# Side-chain changes in a minibinder against a DUF6455 domain-containing protein

The starting design was a 93-residue minibinder that lay against a largely helical DUF6455 domain-containing protein from Pleomorphomonadaceae. Nothing was measured: all structures and effects on binding were predicted by a model.

Target sequence: MTDRPNIDTAIPHLMGRMASTLGINPAEAFDPATIEAAAERCTHCPDVAACREWLDLAAIRGADRPPELCANHDLFEKAGQIETI

Starting binder sequence: SLSKEEFYEIFERIMRENKEEFKEQMRDFFKENGLEASEEEVEKLLKQAKKRALSAMEFFYEQGFIDSEEDLYYNVKNFMRVMIRKIVEKVAQ

Modelled complex:
């Protein structure tokens, strides 16, 4: 049996992977309540498999914007426009 | 799961083992922007990117988003690519 880990237990890791792929440090970009709400949206996301597939491709080619399928699309897109480098 | 000591040791190993790859990525981004950078400038900017990556990975570790070397490797590589690109783009402004 070589199936993926239980997807429900991996959902917080996917949010972290999305943030890393977009170069967002949530501690700098959002307050704690916003982070909690974003994690909650991920737990109810109907597109977890599509999210993982998108992340796999983005790891190869990079990404400038969150995918349209992401429940946190607007949140991450706005944060990506704010640069503190 | 990772102890705090293991987290830092693995992070430093990832940075050390991939240093040349990160430098080459940075040089590639410079060329894409019509620029070149000295070895000294590449090293300096890479240290800046590393500092930003460490801060983000510490947060992910504290939140429980990273609990294995594989997770840390994935996140560091992806985050570093974006930090390197953004740092070079800022220099090019």
């Amino acid at each position: 049996m070589t199936d993926r880990p239980n997807i429900d237990t991996a959902i917080p890791h996917l949010m972290g992977r999305m943030a890393s792929t977009l170069g967002i440090n949530p501690a700098e970009a959002f307050d704690p309540a916003t982070i909690e709400a974003a994690a909650e949206r991920c737990t109810h996301c109907p597109d977890v498999a599509a999210c993982r597939e998108w992340l796999d491709l983005a790891a190869i080619r990079g990404a400038d914007r969150p995918p349209e399928l992401c429940a946190n699309h607007d949140l991450f897109e706005k944060a990506g426009q704010i640069e503190t480098i | 799961s990772l102890s705090k000591e293991e987290f830092y040791e693995i992070f430093e190993r990832i940075m050390r083992e991939n240093k040349e790859e990160f430098k080459e990525q940075m040089r590639d981004f410079f060329k894409e922007n019509g620029l070149e950078a000295s070895e000294e400038e590449v090293e300096k900017l890479l240290k800046q990117a590393k500092k930003r990556a460490l801060s983000a990975m510490e947060f992910f570790y504290e939140q429980g988003f990273i609990d294995s070397e594989e997770d840390l490797y994935y996140n560091v590589k992806n985050f570093m690519r974006v930090m390197i690109r953004k740092i070079v783009e800022k220099v090019a402004q």

On the binder's helix 2, R52 formed a salt bridge with target E28, while F59 and F60 lay around target P26. F65, in the following loop, rested on target P12 and G16. Helix 3 ran from Y74, beside target R17, past F79, over target S20, G23 and I24, to I87, against target I85.

Each trial changed the best binder so far, called the reference, and was compared with it.

## Trial 1: R52T and D67Q

The bottom line on R52T with D67Q was much poorer predicted binding. On helix 2, R52 had paired with target E28, hydrogen-bonded to the target's T84 backbone and leaned on its I85. The short, uncharged threonine only grazed I85. In the loop, Q67 gave up the aspartate's faint contact with target H13. The lost arginine contacts were the likelier cause, although the paired changes could not be separated.

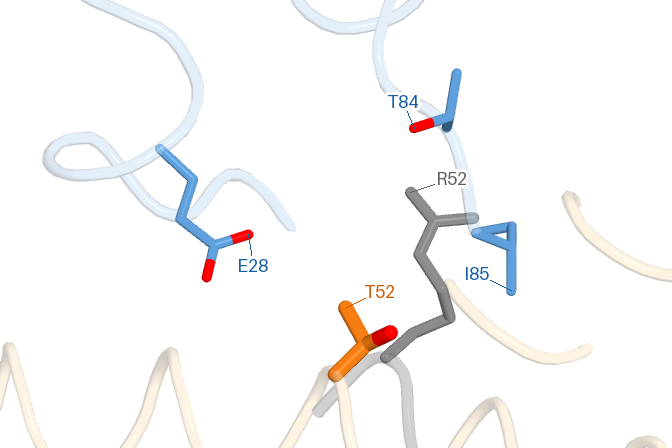
R52T is shown with target E28, T84 and I85, with the old side chain in gray, the new one in orange and target residues in blue. Here and below, any dashes link polar atoms that lie close in one sampled model; the text counts only contacts that most of the models share.

## Trial 2: F60V

The predicted effect of F60V was strongly unfavorable for binding. From helix 2, the phenylalanine had covered target G16, A19 and P26, whereas valine reached only P26. Binder Y74 also lost its hold on the target. Glycine and alanine leave room on a helix face, and valine was probably too small to fill it.

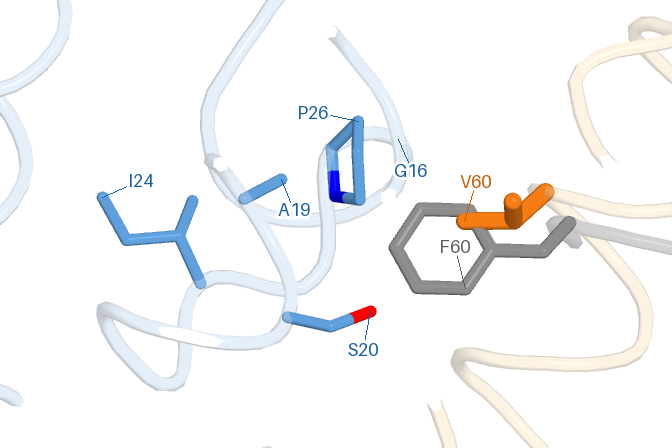
F60V is shown with target G16, A19, S20, I24 and P26.

## Trial 3: F60R

F60R pushed predicted binding sharply downward. Arginine hydrogen-bonded to the backbone of target G16 and touched S20, but abandoned the ring's contacts with A19 and P26. Taken with valine, this suggested that the site needed a broad nonpolar surface, which length and a hydrogen bond could not replace.

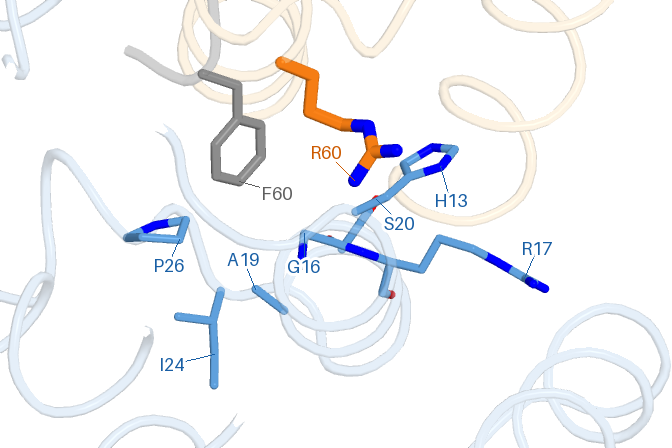
F60R is shown with nearby target residues, including G16, A19, S20 and P26.

## Trial 4: R52D

The R52D variant was predicted to lose affinity for the target. Aspartate kept none of the arginine's contacts with target E28, T84 and I85, and it put a negative charge near the acidic E28. Like threonine, it presumably lacked the reach and positive charge needed to link these parts of the target.

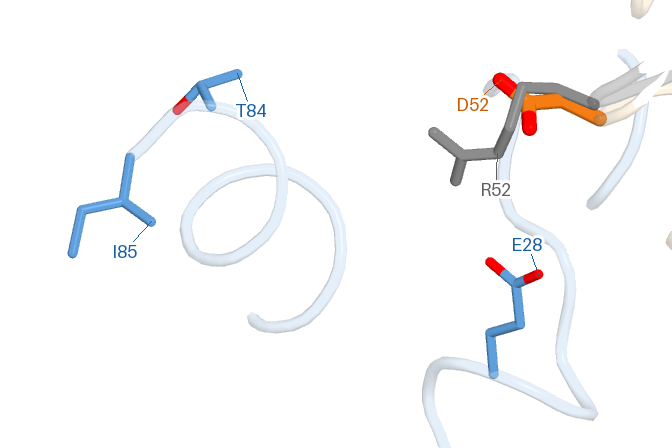
R52D is shown with target E28, T84 and I85.

## Trial 5: M83S

With M83S, modelled engagement with the target faded. The methionine on helix 3 had rested against target G23, while serine made no lasting contact. New hydrogen bonds from binder D71 and K86 did not compensate. A small polar side chain probably left this stretch of target loop poorly covered.

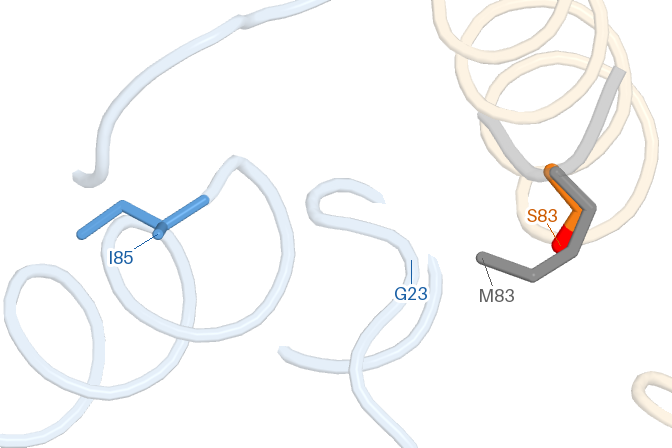
M83S is shown with target G23 and I85.

## Trial 6: F65W

For F65W, the bottom line was improved predicted binding. The loop phenylalanine had touched target P12 and G16. Tryptophan kept both and extended to M15 and P26, so its larger ring seemed to fill more of this nonpolar patch. F65W was carried forward in the new reference.

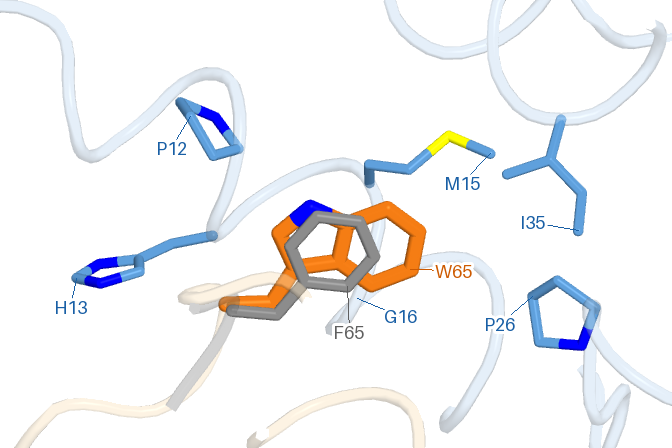
F65W is shown with nearby target residues, including P12, M15, G16 and P26.

## Trial 7: D67E and D71E

Together, D67E and D71E were predicted to be neutral for binding. In the reference, loop residue D67 hydrogen-bonded to target H13, which D71 on helix 3 only brushed. Afterward, both glutamates lay against H13 and E71 supplied the hydrogen bond. The longer acids apparently just traded roles, and the reference was kept.

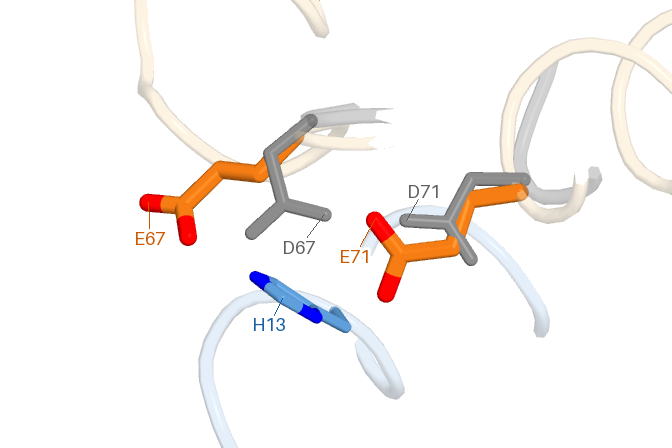
D67E and D71E are shown with target H13.

## Trial 8: Y74W

Y74W moved predicted binding upward. Although Y74 on helix 3 had touched the target in the starting design, it had no persistent contact in the current reference. Tryptophan settled against target R17, L55 and A59, and binder D71 gained a salt bridge to R17. The wider ring plausibly spanned these two target helices better. Y74W joined F65W in the reference.

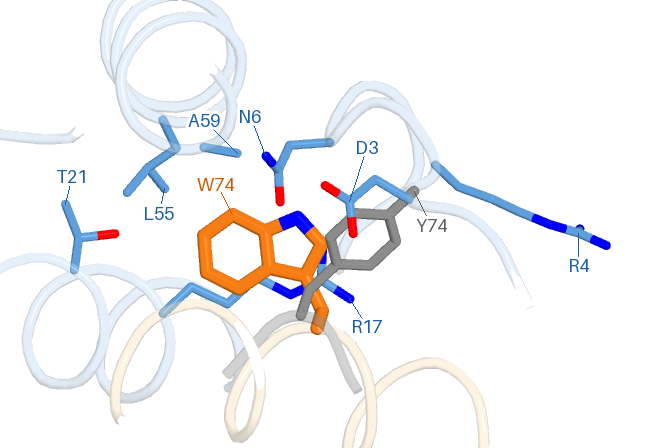
Y74W is shown with nearby target residues, including R17, L55 and A59.

## Trial 9: K44E

The K44E variant was expected to keep the affinity of the reference. Neither lysine nor glutamate at this helix 2 position held any contact with the target, which probably explained why reversing the charge mattered so little. The change was not kept.

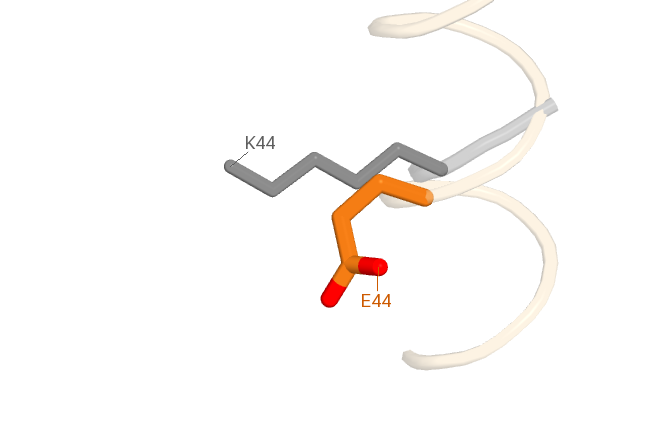
K44E is shown with no target residue close enough to be drawn.

## Trial 10: D71I and V82A

With D71I and V82A, both on helix 3, modelled engagement intensified. Position 71 exchanged its salt bridge to target R17 for nonpolar contact with H13, and binder D67 regained its hydrogen bond to that histidine. Valine had touched target L22 and G23, while alanine touched only L22.

The smaller residue may have let the helix settle, since binder R52 also recovered its bond to the target's T84 backbone. Neither change was tried alone, so the credit belonged to the pair, and both entered the reference.

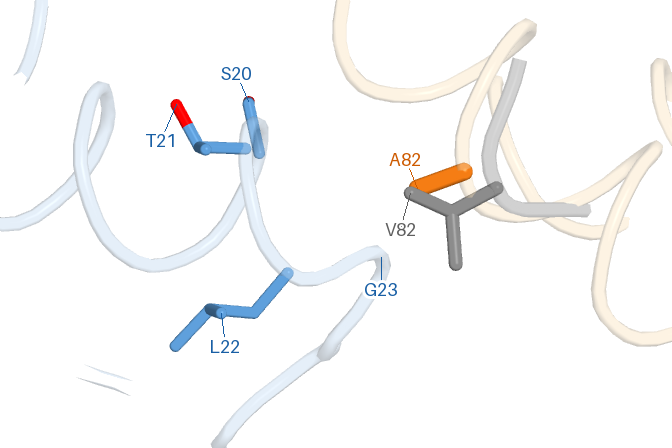
V82A is shown with target S20, T21, L22 and G23.

## Trial 11: M83F and I87L

On balance, M83F with I87L left predicted binding unaffected. Both helix 3 positions lay against target I85 before and after. Set beside the loss with serine, this suggested that position 83 needed nonpolar bulk more than a particular shape. The reference stayed as it was.

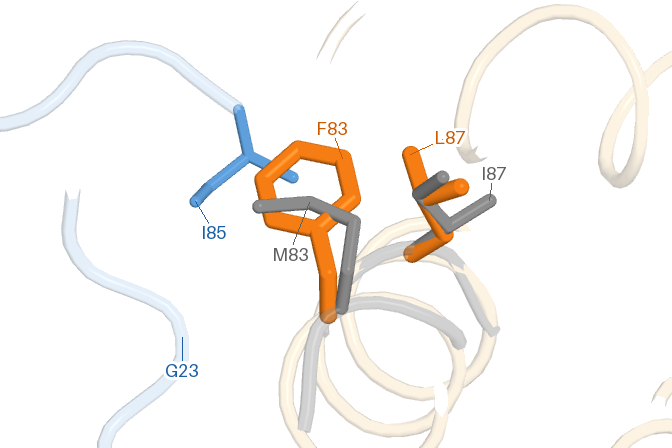
M83F and I87L are shown with target G23 and I85.

## Trial 12: A56M

The computed effect of A56M was strongly unfavorable. The alanine on helix 2 had touched only target N25, whereas methionine also reached A19, S20, I24 and P26. However, binder F60 lost target A19, D67 lay less closely against H13, and W74 lost L55. The extra bulk probably wedged into a tight space and disturbed the surrounding fit, so a side chain that touched more of the target still made a poorer design.

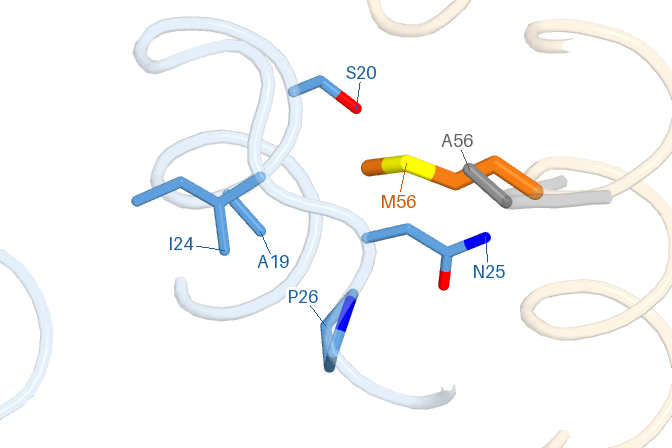
A56M is shown with target A19, S20, I24, N25 and P26.

## Trial 13: K86N

K86N drove predicted binding downward. From helix 3, the lysine had hydrogen-bonded to the backbone of target L22 and G23, formed a salt bridge with E83 and rested on I85. Asparagine merely skimmed L22. Backbone carbonyls at the end of a helix suit a positive group, and the shorter, neutral amide probably could serve neither them nor E83.

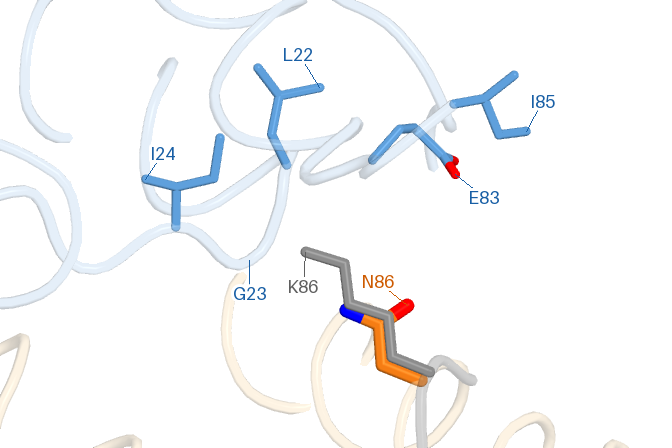
K86N is shown with target L22, G23, I24, E83 and I85.

## Trial 14: F59N

The F59N variant was predicted to bind about as tightly as the reference. On helix 2, phenylalanine had lain against target A27 and I35, while asparagine made only glancing contact with N25 and A27. The contacts did not explain why losing this ring cost so little. The change was not adopted.

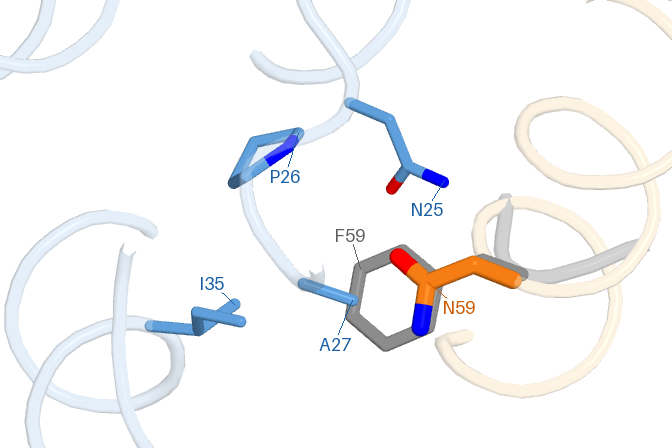
F59N is shown with target N25, P26, A27 and I35.

## Trial 15: F59M and N75T

With F59M and N75T, predicted engagement weakened. Methionine kept the contact with target I35 and exchanged A27 for P26. On helix 3, N75 had hydrogen-bonded to target S20, but threonine only brushed G16 and S20, and neighboring binder W74 lost target R17 and L55. Because position 59 had tolerated asparagine, N75T was the likelier cause, though it was never isolated.

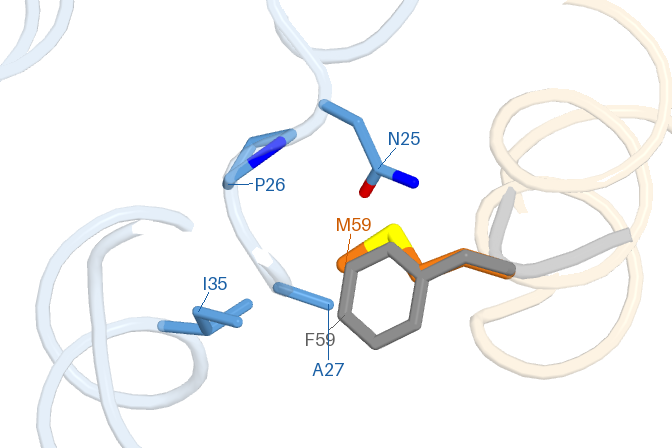
F59M is shown with target N25, P26, A27 and I35.

## Trial 16: R81K

The upshot of R81K was essentially unchanged predicted binding. The helix 3 arginine had hydrogen-bonded to the backbone of target A58 and A59 and lain along R61 and G62. Lysine bonded to the backbone of target I60 instead. Either long, positive side chain seemed able to find a carbonyl here, and R81 was retained.

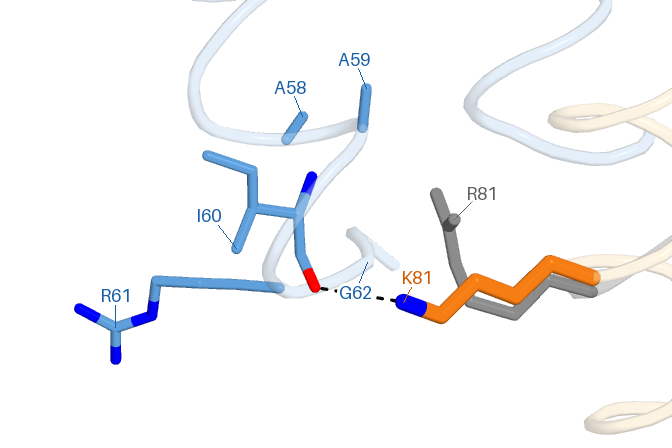
R81K is shown with target A58, A59, I60, R61 and G62.

## Trial 17: D67E and F79I

The predicted effect of D67E with F79I was a large loss of binding. In the loop, E67 lost the aspartate's hold on target H13. On helix 3, F79 had covered target S20, G23 and I24, with a backbone hydrogen bond to S20, whereas isoleucine only rested against S20. Binder R52 also lost its links to target E28 and T84.

Losing the flat ring probably mattered most, since D67E had been tolerated earlier. That was with D71E and a different reference, however, so the attribution remained uncertain.

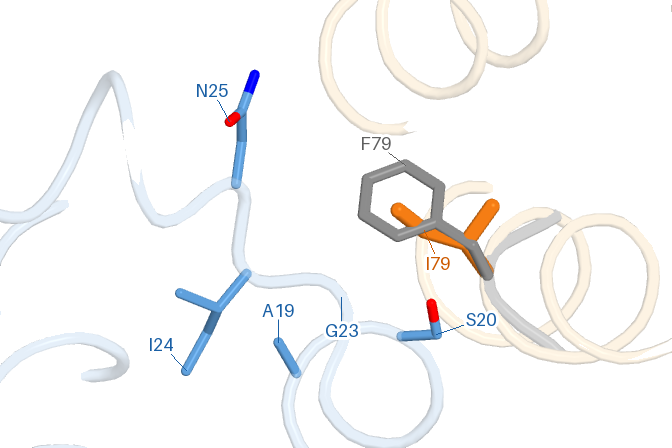
F79I is shown with target A19, S20, G23, I24 and N25.

## The final design

The best design was the reference established in trial 10, carrying F65W, D71I, Y74W and V82A. It was predicted to bind far better than the starting design, and its interface was modelled with confidence.

Final binder sequence: SLSKEEFYEIFERIMRENKEEFKEQMRDFFKENGLEASEEEVEKLLKQAKKRALSAMEFFYEQGWIDSEEILYWNVKNFMRAMIRKIVEKVAQ

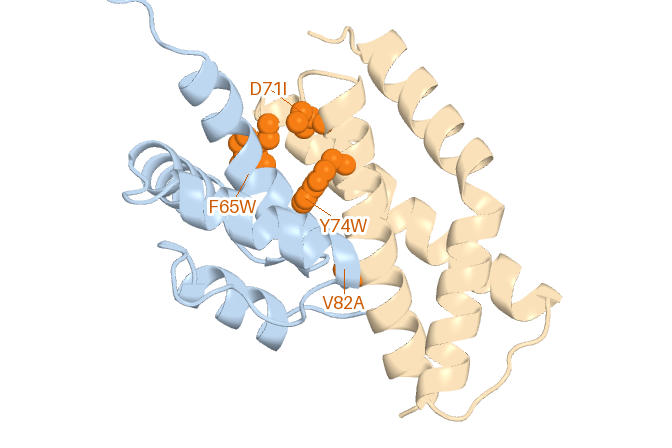
The final complex is shown with the target in pale blue, the binder in pale orange and the side chains that differ from the start as orange spheres.

## What this target wants from a binder

The predictions favored broad aromatic side chains along the target helix bearing G16 and S20: F60 over target G16, A19 and P26, W65 beside M15 and G16, and W74 against R17, L55 and A59. Paired changes gave less direct support to F79 over target G23 and I24, to N75 as a hydrogen-bond partner for S20, and to the combination of a nonpolar I71 with a small A82.

They also favored long, positive side chains near the target's acids and exposed backbone, with R52 reaching target E28 and T84, and K86 reaching L22, G23 and E83. Binder position 83 did best with nonpolar bulk. There was more freedom at positions 44 and 59, and position 81 accepted either arginine or lysine.

The changes to avoid, by these predictions, were adding bulk at binder position 56, replacing the ring at 60 with a small or charged residue, putting a small polar residue at 83, and trading R52 or K86 for short side chains without a positive charge.